Interviewer: The target is an HTH hxlR-type domain-containing protein, with this sequence: MKSNGEGSGVQVKTEFCPIVEAIRQIGGEWNMIVVRYLLDKPMGFNEILRNAKGMNSKTLSRVLKNLQGRSIVDRKIVSTQPFSVEYSLTEKGAALHTIMDELKRWGEVWVLSQGKQGTGPLITD

The starting minibinder is: SPELRRELRRLERQIVATFIKLLALTMQLADNPDDKRVRRAARRTDRRLRRLLRRYDRVAAAIAAEQ

A model of the two together, with the target as the first chain:
Amino acid sequence: MKSNGEGSGVQVKTEFCPIVEAIRQIGGEWNMIVVRYLLDKPMGFNEILRNAKGMNSKTLSRVLKNLQGRSIVDRKIVSTQPFSVEYSLTEKGAALHTIMDELKRWGEVWVLSQGKQGTGPLITD
Amino acid sequence: SPELRRELRRLERQIVATFIKLLALTMQLADNPDDKRVRRAARRTDRRLRRLLRRYDRVAAAIAAEQ
């Protein structure tokens, strides 16, 4: 059961919806927040943790491991004396953020920007 | 089965709608991280998305079993 030579190496069966699989890759409040921060610049673990108010180190470690395993985030050792690591978005991760950013702008213009009269703001549950 | 495929399409729509809601909430949190009401809503929406994905997987597996 495997994709044969299409180049990507993804083993997604034809009965899976591509948009559901894309959502599986990035879905999650902390996944999205970490990706949002790394758009600005590469960051070390503690820098991300300080910016992501309300996230503990165990959760961040798990999030970064998952994003790295999905090739959304890269981890690079930038020094060994002293030991230092940076996380950054891959090309795949940057592309996902572009889509997320356009959805945010669309929501701001068409759902939330009508403000006081907006029916069904996205935060109501 | 046509019933299972209808349910799969319904779940797909719910997953997409829930993801869009979660995205909006998390972007609000990135701009206003101290908003506890938005944070709680994001957590609830995240849990719902995970539940929907699990249901989706079960229905997809049932369809695959029909061959």
């Amino acid at each position: 059961m495997k994709s044969n030579g299409e180049g990507s190496g993804v083993q997604v069966k034809t009965e899976f919806c591509p948009i559901v699989e894309a959502i599986r890759q990035i879905g999650g409040e902390w996944n999205m927040i970490v990706v949002r921060y790394l758009l600005d610049k590469p960051m070390g673990f503690n820098e991300i943790l300080r910016n992501a108010k309300g996230m503990n180190s165990k959760t961040l470690s798990r999030v970064l491991k998952n994003l790295q395993g999905r090739s959304i985030v890269d981890r690079k050792i930038v020094s060994t004396q002293p030991f230092s690591v940076e996380y950054s978005l891959t090309e795949k991760g940057a592309a996902l953020h572009t889509i997320m950013d356009e959805l945010k702008r669309w929501g701001e213009v068409w759902v939330l920007s009508q403000g006081k009269q907006g029916t069904g703001p996205l935060i109501t549950d | 089965s046509p019933e299972l495929r209808r349910e799969l399409r319904r779940l797909e729509r719910q997953i997409v709608a829930t993801f869009i809601k979660l995205l909006a909430l998390t972007m609000q949190l990135a701009d206003n991280p101290d908003d506890k009401r938005v944070r709680r809503a994001a957590r609830r929406t995240d849990r719902r998305l995970r539940r929907l994905l699990r249901r989706y997987d079960r229905v997809a597996a049932a369809i695959a079993a029909e061959q």

Everything said here about structures and binding is computed, not measured.

If the binder acquires Met27 to Gln, Asp46 to Lys and Tyr56 to Arg, which way does binding move?

Designer: Downward, the predictions say, so the starting design stays the parent. Arg56 still lies against the target's Val20, but brings positive charge close to its Arg24. Gln27 trades the target's Lys104 for a hydrogen bond to Arg36, and Lys46 removes a like-charge pairing with its Glu29. Repulsion at position 56 may outweigh these, though no mutation is isolated.

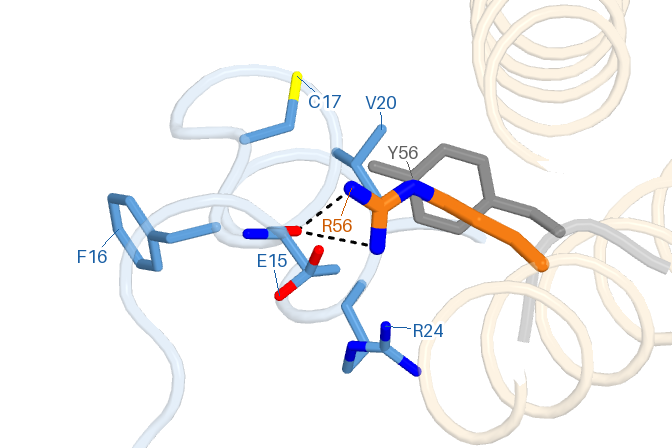
Tyr56 to Arg near the target's Glu15, Val20 and Arg24, with the old side chain gray, the new one orange and target residues blue. The close-ups each come from a single predicted structure, whose polar contacts are dashed; the text counts only contacts that most of the models share.

Interviewer: Does the Leu25 to Met variant lose affinity?

Designer: No, predicted affinity is preserved, and the parent stays. Both hydrophobic side chains rest against the target's Ile123.

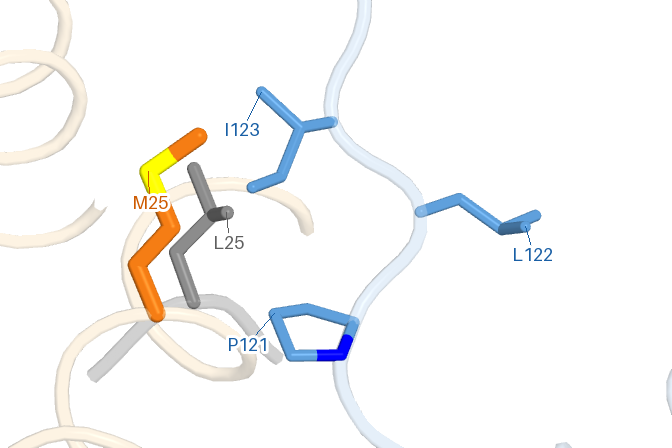
Leu25 to Met beside the target's Leu122 and Ile123.

Interviewer: Does Leu53 to Phe strengthen binding?

Designer: Yes, modelled binding strengthens, and this becomes the parent. From the second helix, leucine only grazes the target's Val20 and Arg24, whereas phenylalanine settles against both and reaches Ile23. The ring probably fills spare room on this largely nonpolar patch, although the binder's Ile15 loses touch with Val20.

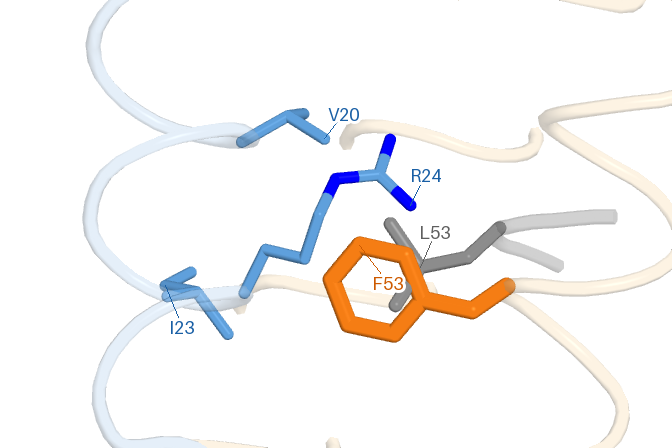
Phe53 replacing leucine beside the target's Val20, Ile23 and Arg24.

Interviewer: Phe19 to Tyr, Leu22 to Lys and Ala42 to Glu: keep or toss?

Designer: Toss; predicted binding worsens. Tyr19 loses the target's Met32 and Leu103, and Lys22 gives up leucine's snug fit against its Gly28, Glu29 and Met32. Glu42 puts negative charge near that same Glu29, and the binder shifts position. Polar groups likely suit this hydrophobic center poorly, but the blame cannot be divided.

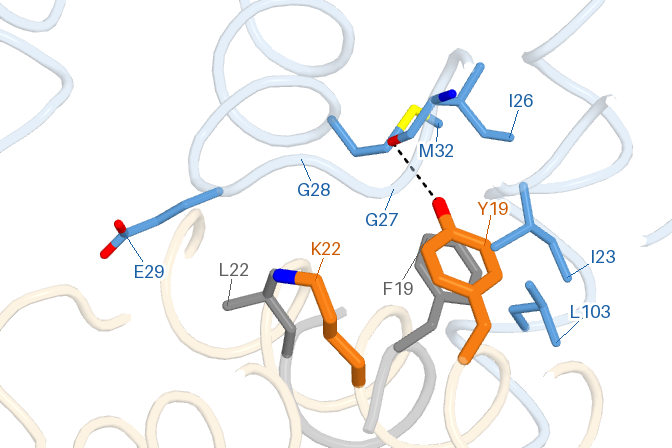
Phe19 to Tyr and Leu22 to Lys around the target's Ile23, Glu29, Met32 and Leu103.

Interviewer: Would Val16 to Ala with Asp57 to Lys improve, impair or maintain binding?

Designer: The pair is predicted to impair it severely. Alanine hardly reaches the target's Ile19, which valine covers. Lys57 gives up aspartate's salt bridge to the target's Arg24 and finds no steady partner. Either loss could matter.

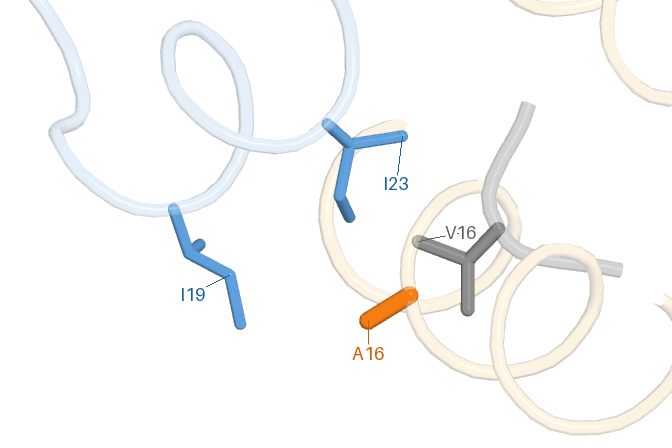
Val16 to Ala opposite the target's Ile19 and Ile23.

Interviewer: Suppose the parent takes Ala24 to Val, Met27 to Gln and Asp46 to Gly. Where does binding go?

Designer: Upward in the model, and all three are carried forward. Val24 has no steady contact, and Gln27 lies against the target's Lys104 as methionine does. Gly46 removes an acid beside the target's Glu29, giving up a backbone hydrogen bond, while the binder's Arg50 gains a salt bridge to that glutamate. Relieved repulsion is plausible but unproven, since round one also removes the acid and fares worse.

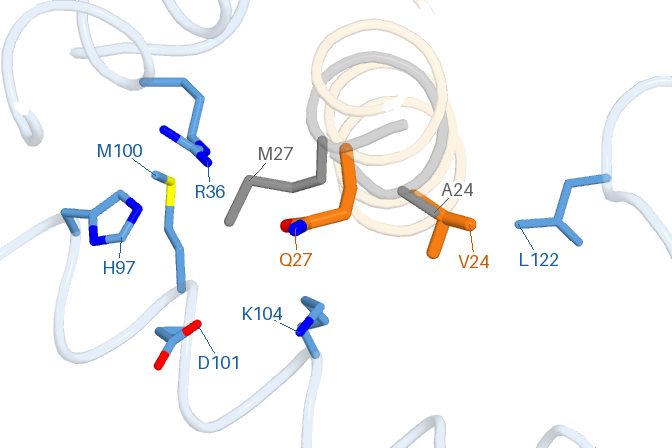
Met27 to Gln and Ala24 to Val near the target's Arg36, Met100 and Lys104.

Interviewer: Is affinity lost with Ile20 to Ala, Leu22 to Lys and Val24 to Tyr?

Designer: Yes, computed affinity falls sharply. Ala20, like isoleucine, only brushes the target's Leu103, and Tyr24 gains its Leu122. Lys22 hydrogen-bonds to the backbone of the target's Glu29 but leaves Gly28 and Met32, and the binder's Arg50 loses its salt bridge. Lys22 also appears in round four's decline, making it a suspect.

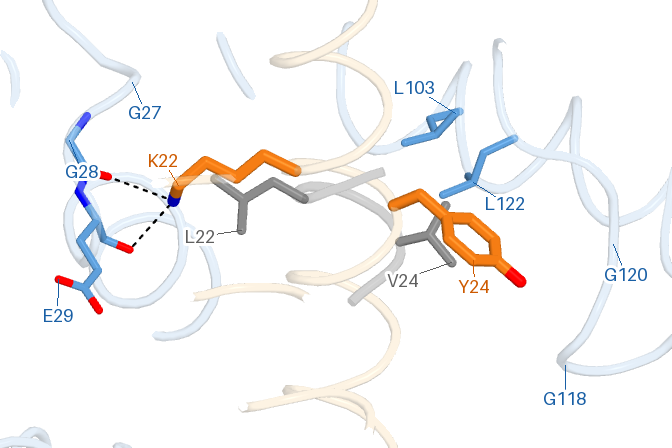
Leu22 to Lys and Val24 to Tyr with the target's Gly28, Glu29 and Leu122.

Interviewer: Does Pro33 to Arg make binding stronger?

Designer: No, predicted binding stays about the same, so proline remains. In the loop between the helices, arginine keeps contact with the target's Lys53 and adds a hydrogen bond to Asn51. Such a bond may earn little when water can serve equally well.

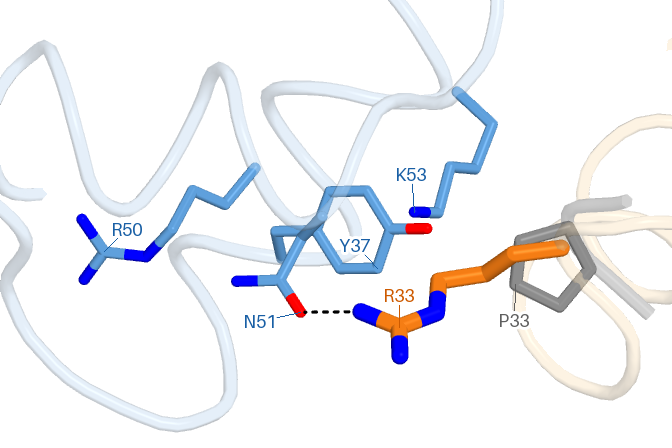
Pro33 to Arg beside the target's Asn51 and Lys53.

Interviewer: Keep or toss Ala30 to His with Ala42 to Ser?

Designer: Keep; modelled binding improves, giving a new parent. Alanine scarcely reaches the target's Arg36 and Tyr37, while histidine lies against both and hydrogen-bonds to Asp40. Ser42 just skims the target's Glu29, as alanine does. Histidine, offering both a flat ring and polar nitrogens, looks the likelier contributor, though the two arrive together.

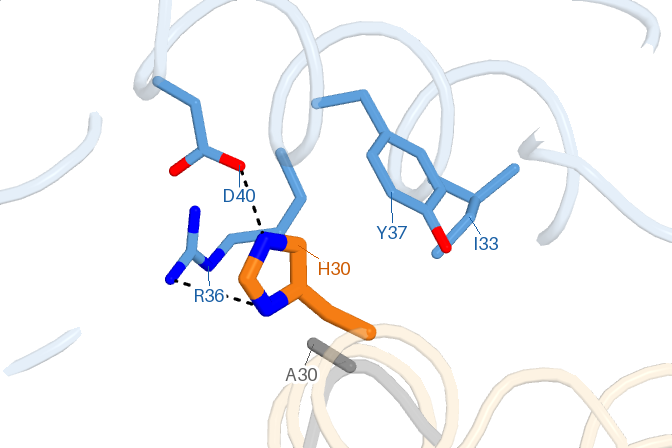
Ala30 to His facing the target's Arg36, Tyr37 and Asp40.

Interviewer: What is your estimate for Arg5 to Glu, His30 to Ala and Arg39 to Lys?

Designer: They likely impair binding. Glu5 forfeits a salt bridge to the target's Glu15. Ala30 keeps the target's Arg36 but loses Tyr37 and Asp40, and Lys39 drops arginine's hydrogen bond to the backbone of its Lys53. The binder's Asp34 regains a salt bridge to that lysine, apparently too little compensation.

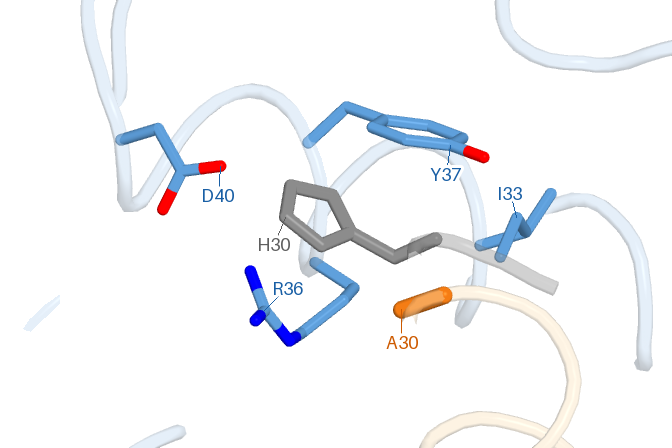
His30 to Ala near the target's Arg36, Tyr37 and Asp40.

Interviewer: If the parent acquires Leu23 to Val and Arg39 to Met, which way does binding move?

Designer: Probably nowhere; the prediction stays flat and the parent stands. Valine holds on to the target's Met32 and Met100, exchanging Lys104 for Leu103. Met39 leaves the target's Lys53 for Trp30. Nonpolar contact seems to be rearranged with little net cost.

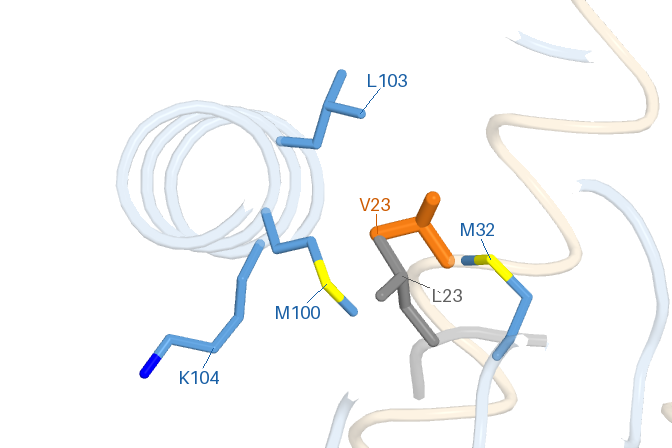
Leu23 to Val among the target's Met32, Met100, Leu103 and Lys104.

Interviewer: Does the Ser42 to Tyr variant lose affinity?

Designer: Yes, predicted affinity drops. Where serine hardly touches anything, tyrosine presses against the target's Glu29, Trp30 and Ile33, with backbone hydrogen bonds. But the binder's Leu22 loses the target's Gly28 and Glu29, and its Pro33 loses the target's Lys53. The bulky ring may make room at the expense of better contacts.

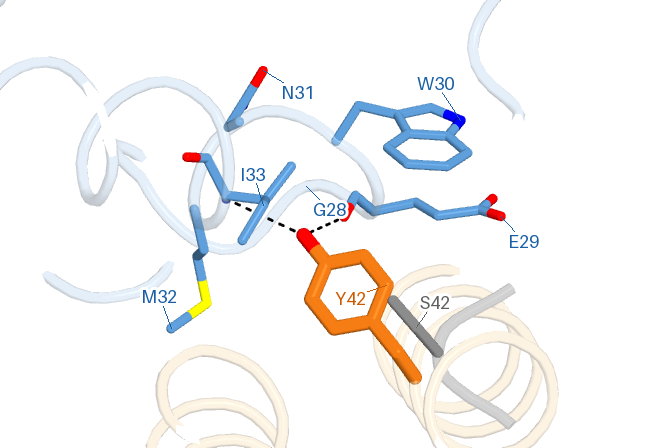
Ser42 to Tyr against the target's Glu29, Trp30 and Ile33.

Interviewer: Do His30 to Ala and Phe53 to Leu strengthen binding?

Designer: No, computed binding gets much weaker. Ala30 loses the hydrogen bond to the target's Asp40 and only grazes Arg36 and Tyr37. Leu53 withdraws from the target's Val20, Ile23 and Arg24. Round three already shows phenylalanine's predicted advantage, and losing histidine probably adds to the damage.

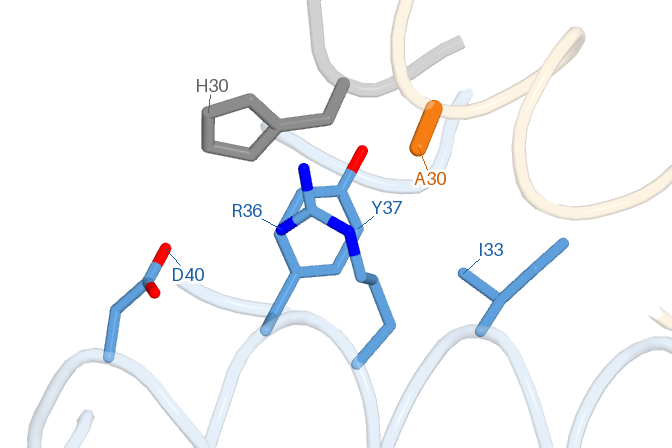
Alanine replacing His30 opposite the target's Arg36, Tyr37 and Asp40.

Interviewer: Phe19 to Asp with Arg39 to His: keep or toss?

Designer: Toss; predicted binding is far worse. Phenylalanine spans the target's Ile23, Ile26, Gly27, Met32, Met100 and Leu103, and aspartate retains only Ile23. His39 preserves the backbone hydrogen bond to the target's Lys53. A short, charged side chain in a hydrophobic pocket is the probable culprit, since it sheds water without gaining a partner.

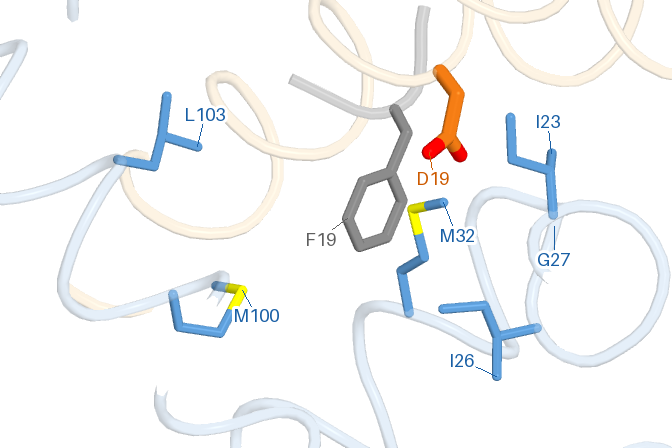
Phe19 to Asp amid the target's Ile23, Ile26, Met32, Met100 and Leu103.

Interviewer: Estimate the effect of Val24 to Leu, Leu29 to Phe and Arg50 to Val.

Designer: They likely impair binding. Leu24 extends beyond the target's Lys104 to Glu108, Leu112 and Leu122, and Phe29 turns a glancing touch into broad contact around its Trp30, Ile33 and Tyr37. However, Val50 cannot form arginine's salt bridge to the target's Glu29, and the binder's Arg39 and Arg43 lose packing. Those losses may outweigh the added surface.

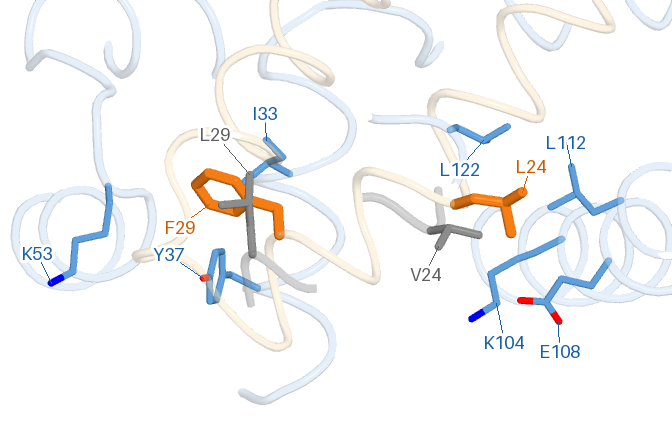
Val24 to Leu and Leu29 to Phe with the target's Ile33, Tyr37, Lys104 and Leu122.

Interviewer: Where would Gln28 to Tyr and Gln67 to Asn take binding?

Designer: It stays level in the model, so neither is adopted. Tyr28 gains the target's Thr119, where glutamine has no steady partner, while the binder's Val24 loses the target's Lys104. Position 67, the binder's tip, makes no lasting contact either way.

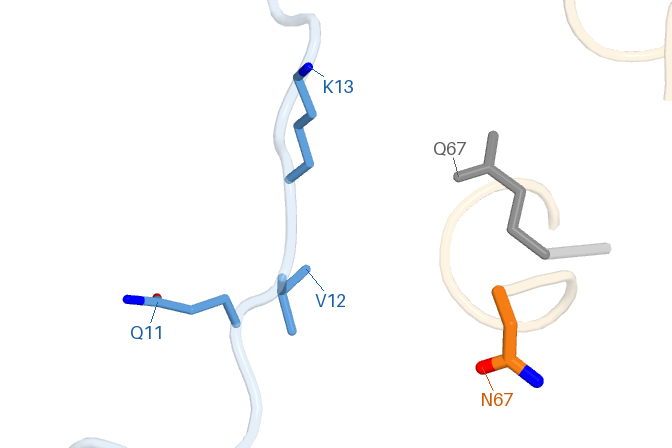
Gln67 to Asn with the target's Gln11, Val12 and Lys13.

Interviewer: Do Leu22 to Ile, His30 to Arg and Leu49 to Ala cost affinity?

Designer: Yes, a great deal of predicted affinity. Ile22 loses the target's Gly28, and Ala49 loses its Gly27. Arg30 abandons the target's Tyr37 and Asp40 and sets positive charge beside its Arg36. The binder also shifts, plausibly through both repulsion and poorer packing.

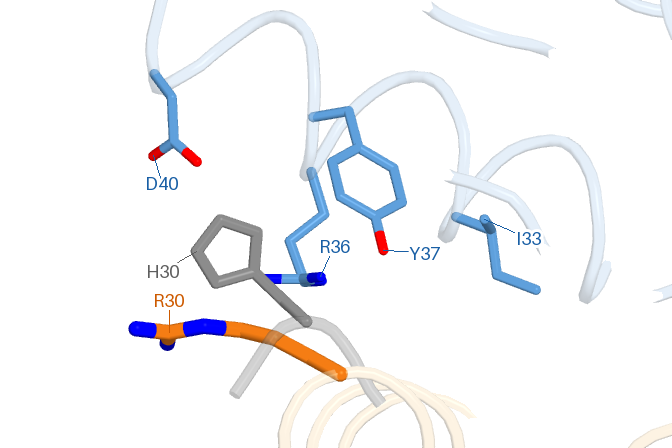
His30 to Arg beside the target's Arg36, Tyr37 and Asp40.

Interviewer: Does Gln27 to Met with His30 to Ala strengthen binding?

Designer: No, modelled binding weakens greatly. In this parent Gln27 hydrogen-bonds to the target's Arg36, whereas methionine rests on its Lys104. Ala30 again loses the target's Tyr37 and Asp40. Every round removing His30 fares worse, which supports its importance, though other mutations always accompany it.

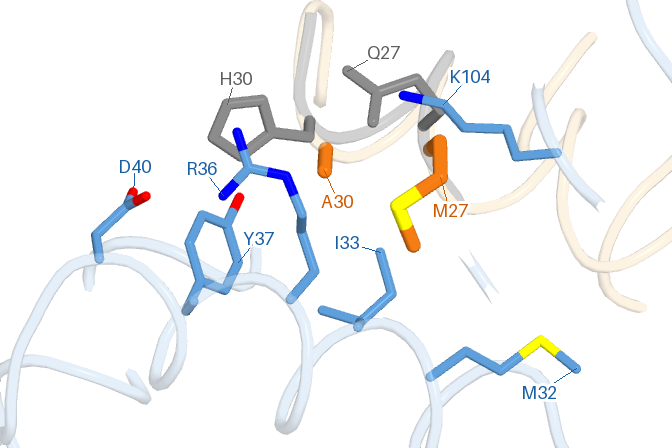
His30 to Ala and Gln27 to Met near the target's Arg36, Tyr37, Asp40 and Lys104.

Interviewer: Which design comes out best overall?

Designer: The parent from round nine, with a confidently modelled interface and far better predicted binding than the start. It carries Ala24 to Val, Met27 to Gln, Ala30 to His, Ala42 to Ser, Asp46 to Gly and Leu53 to Phe.

Its sequence is: SPELRRELRRLERQIVATFIKLLVLTQQLHDNPDDKRVRRASRRTGRRLRRLFRRYDRVAAAIAAEQ

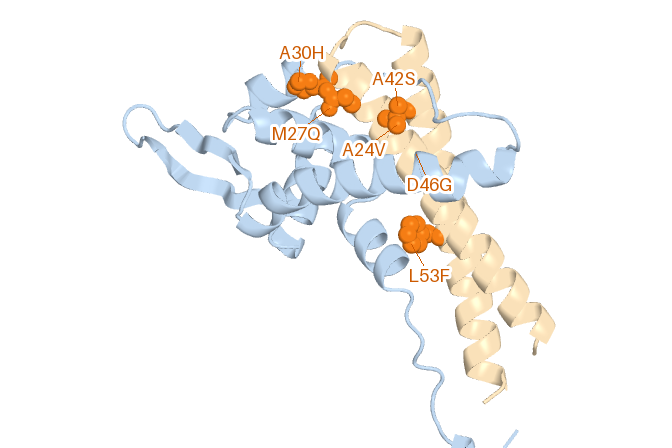
The final complex, with the target pale blue, the binder pale orange and side chains differing from the start as orange spheres.

Interviewer: What does this target want from a binder?

Designer: The predictions favor a hydrophobic center: the binder's Phe19, Leu22 and a nonpolar residue at 23 around the target's Met32, with Phe53 covering its Val20, Ile23 and Arg24. Around that they favor matched polar partners: His30 for the target's Tyr37 and Asp40, Gln27 for its Arg36, Arg50 for its Glu29 and Asp57 for its Arg24. Of these choices, only Phe53 is supported by a lone mutation.

They favor keeping binder position 42 small and tolerate some variation at 25, 28, 33 and 67. They disfavor polar or charged replacements at 19 and 22, like charges beside the target's Arg24, Glu29 or Arg36, and added bulk that displaces existing contacts.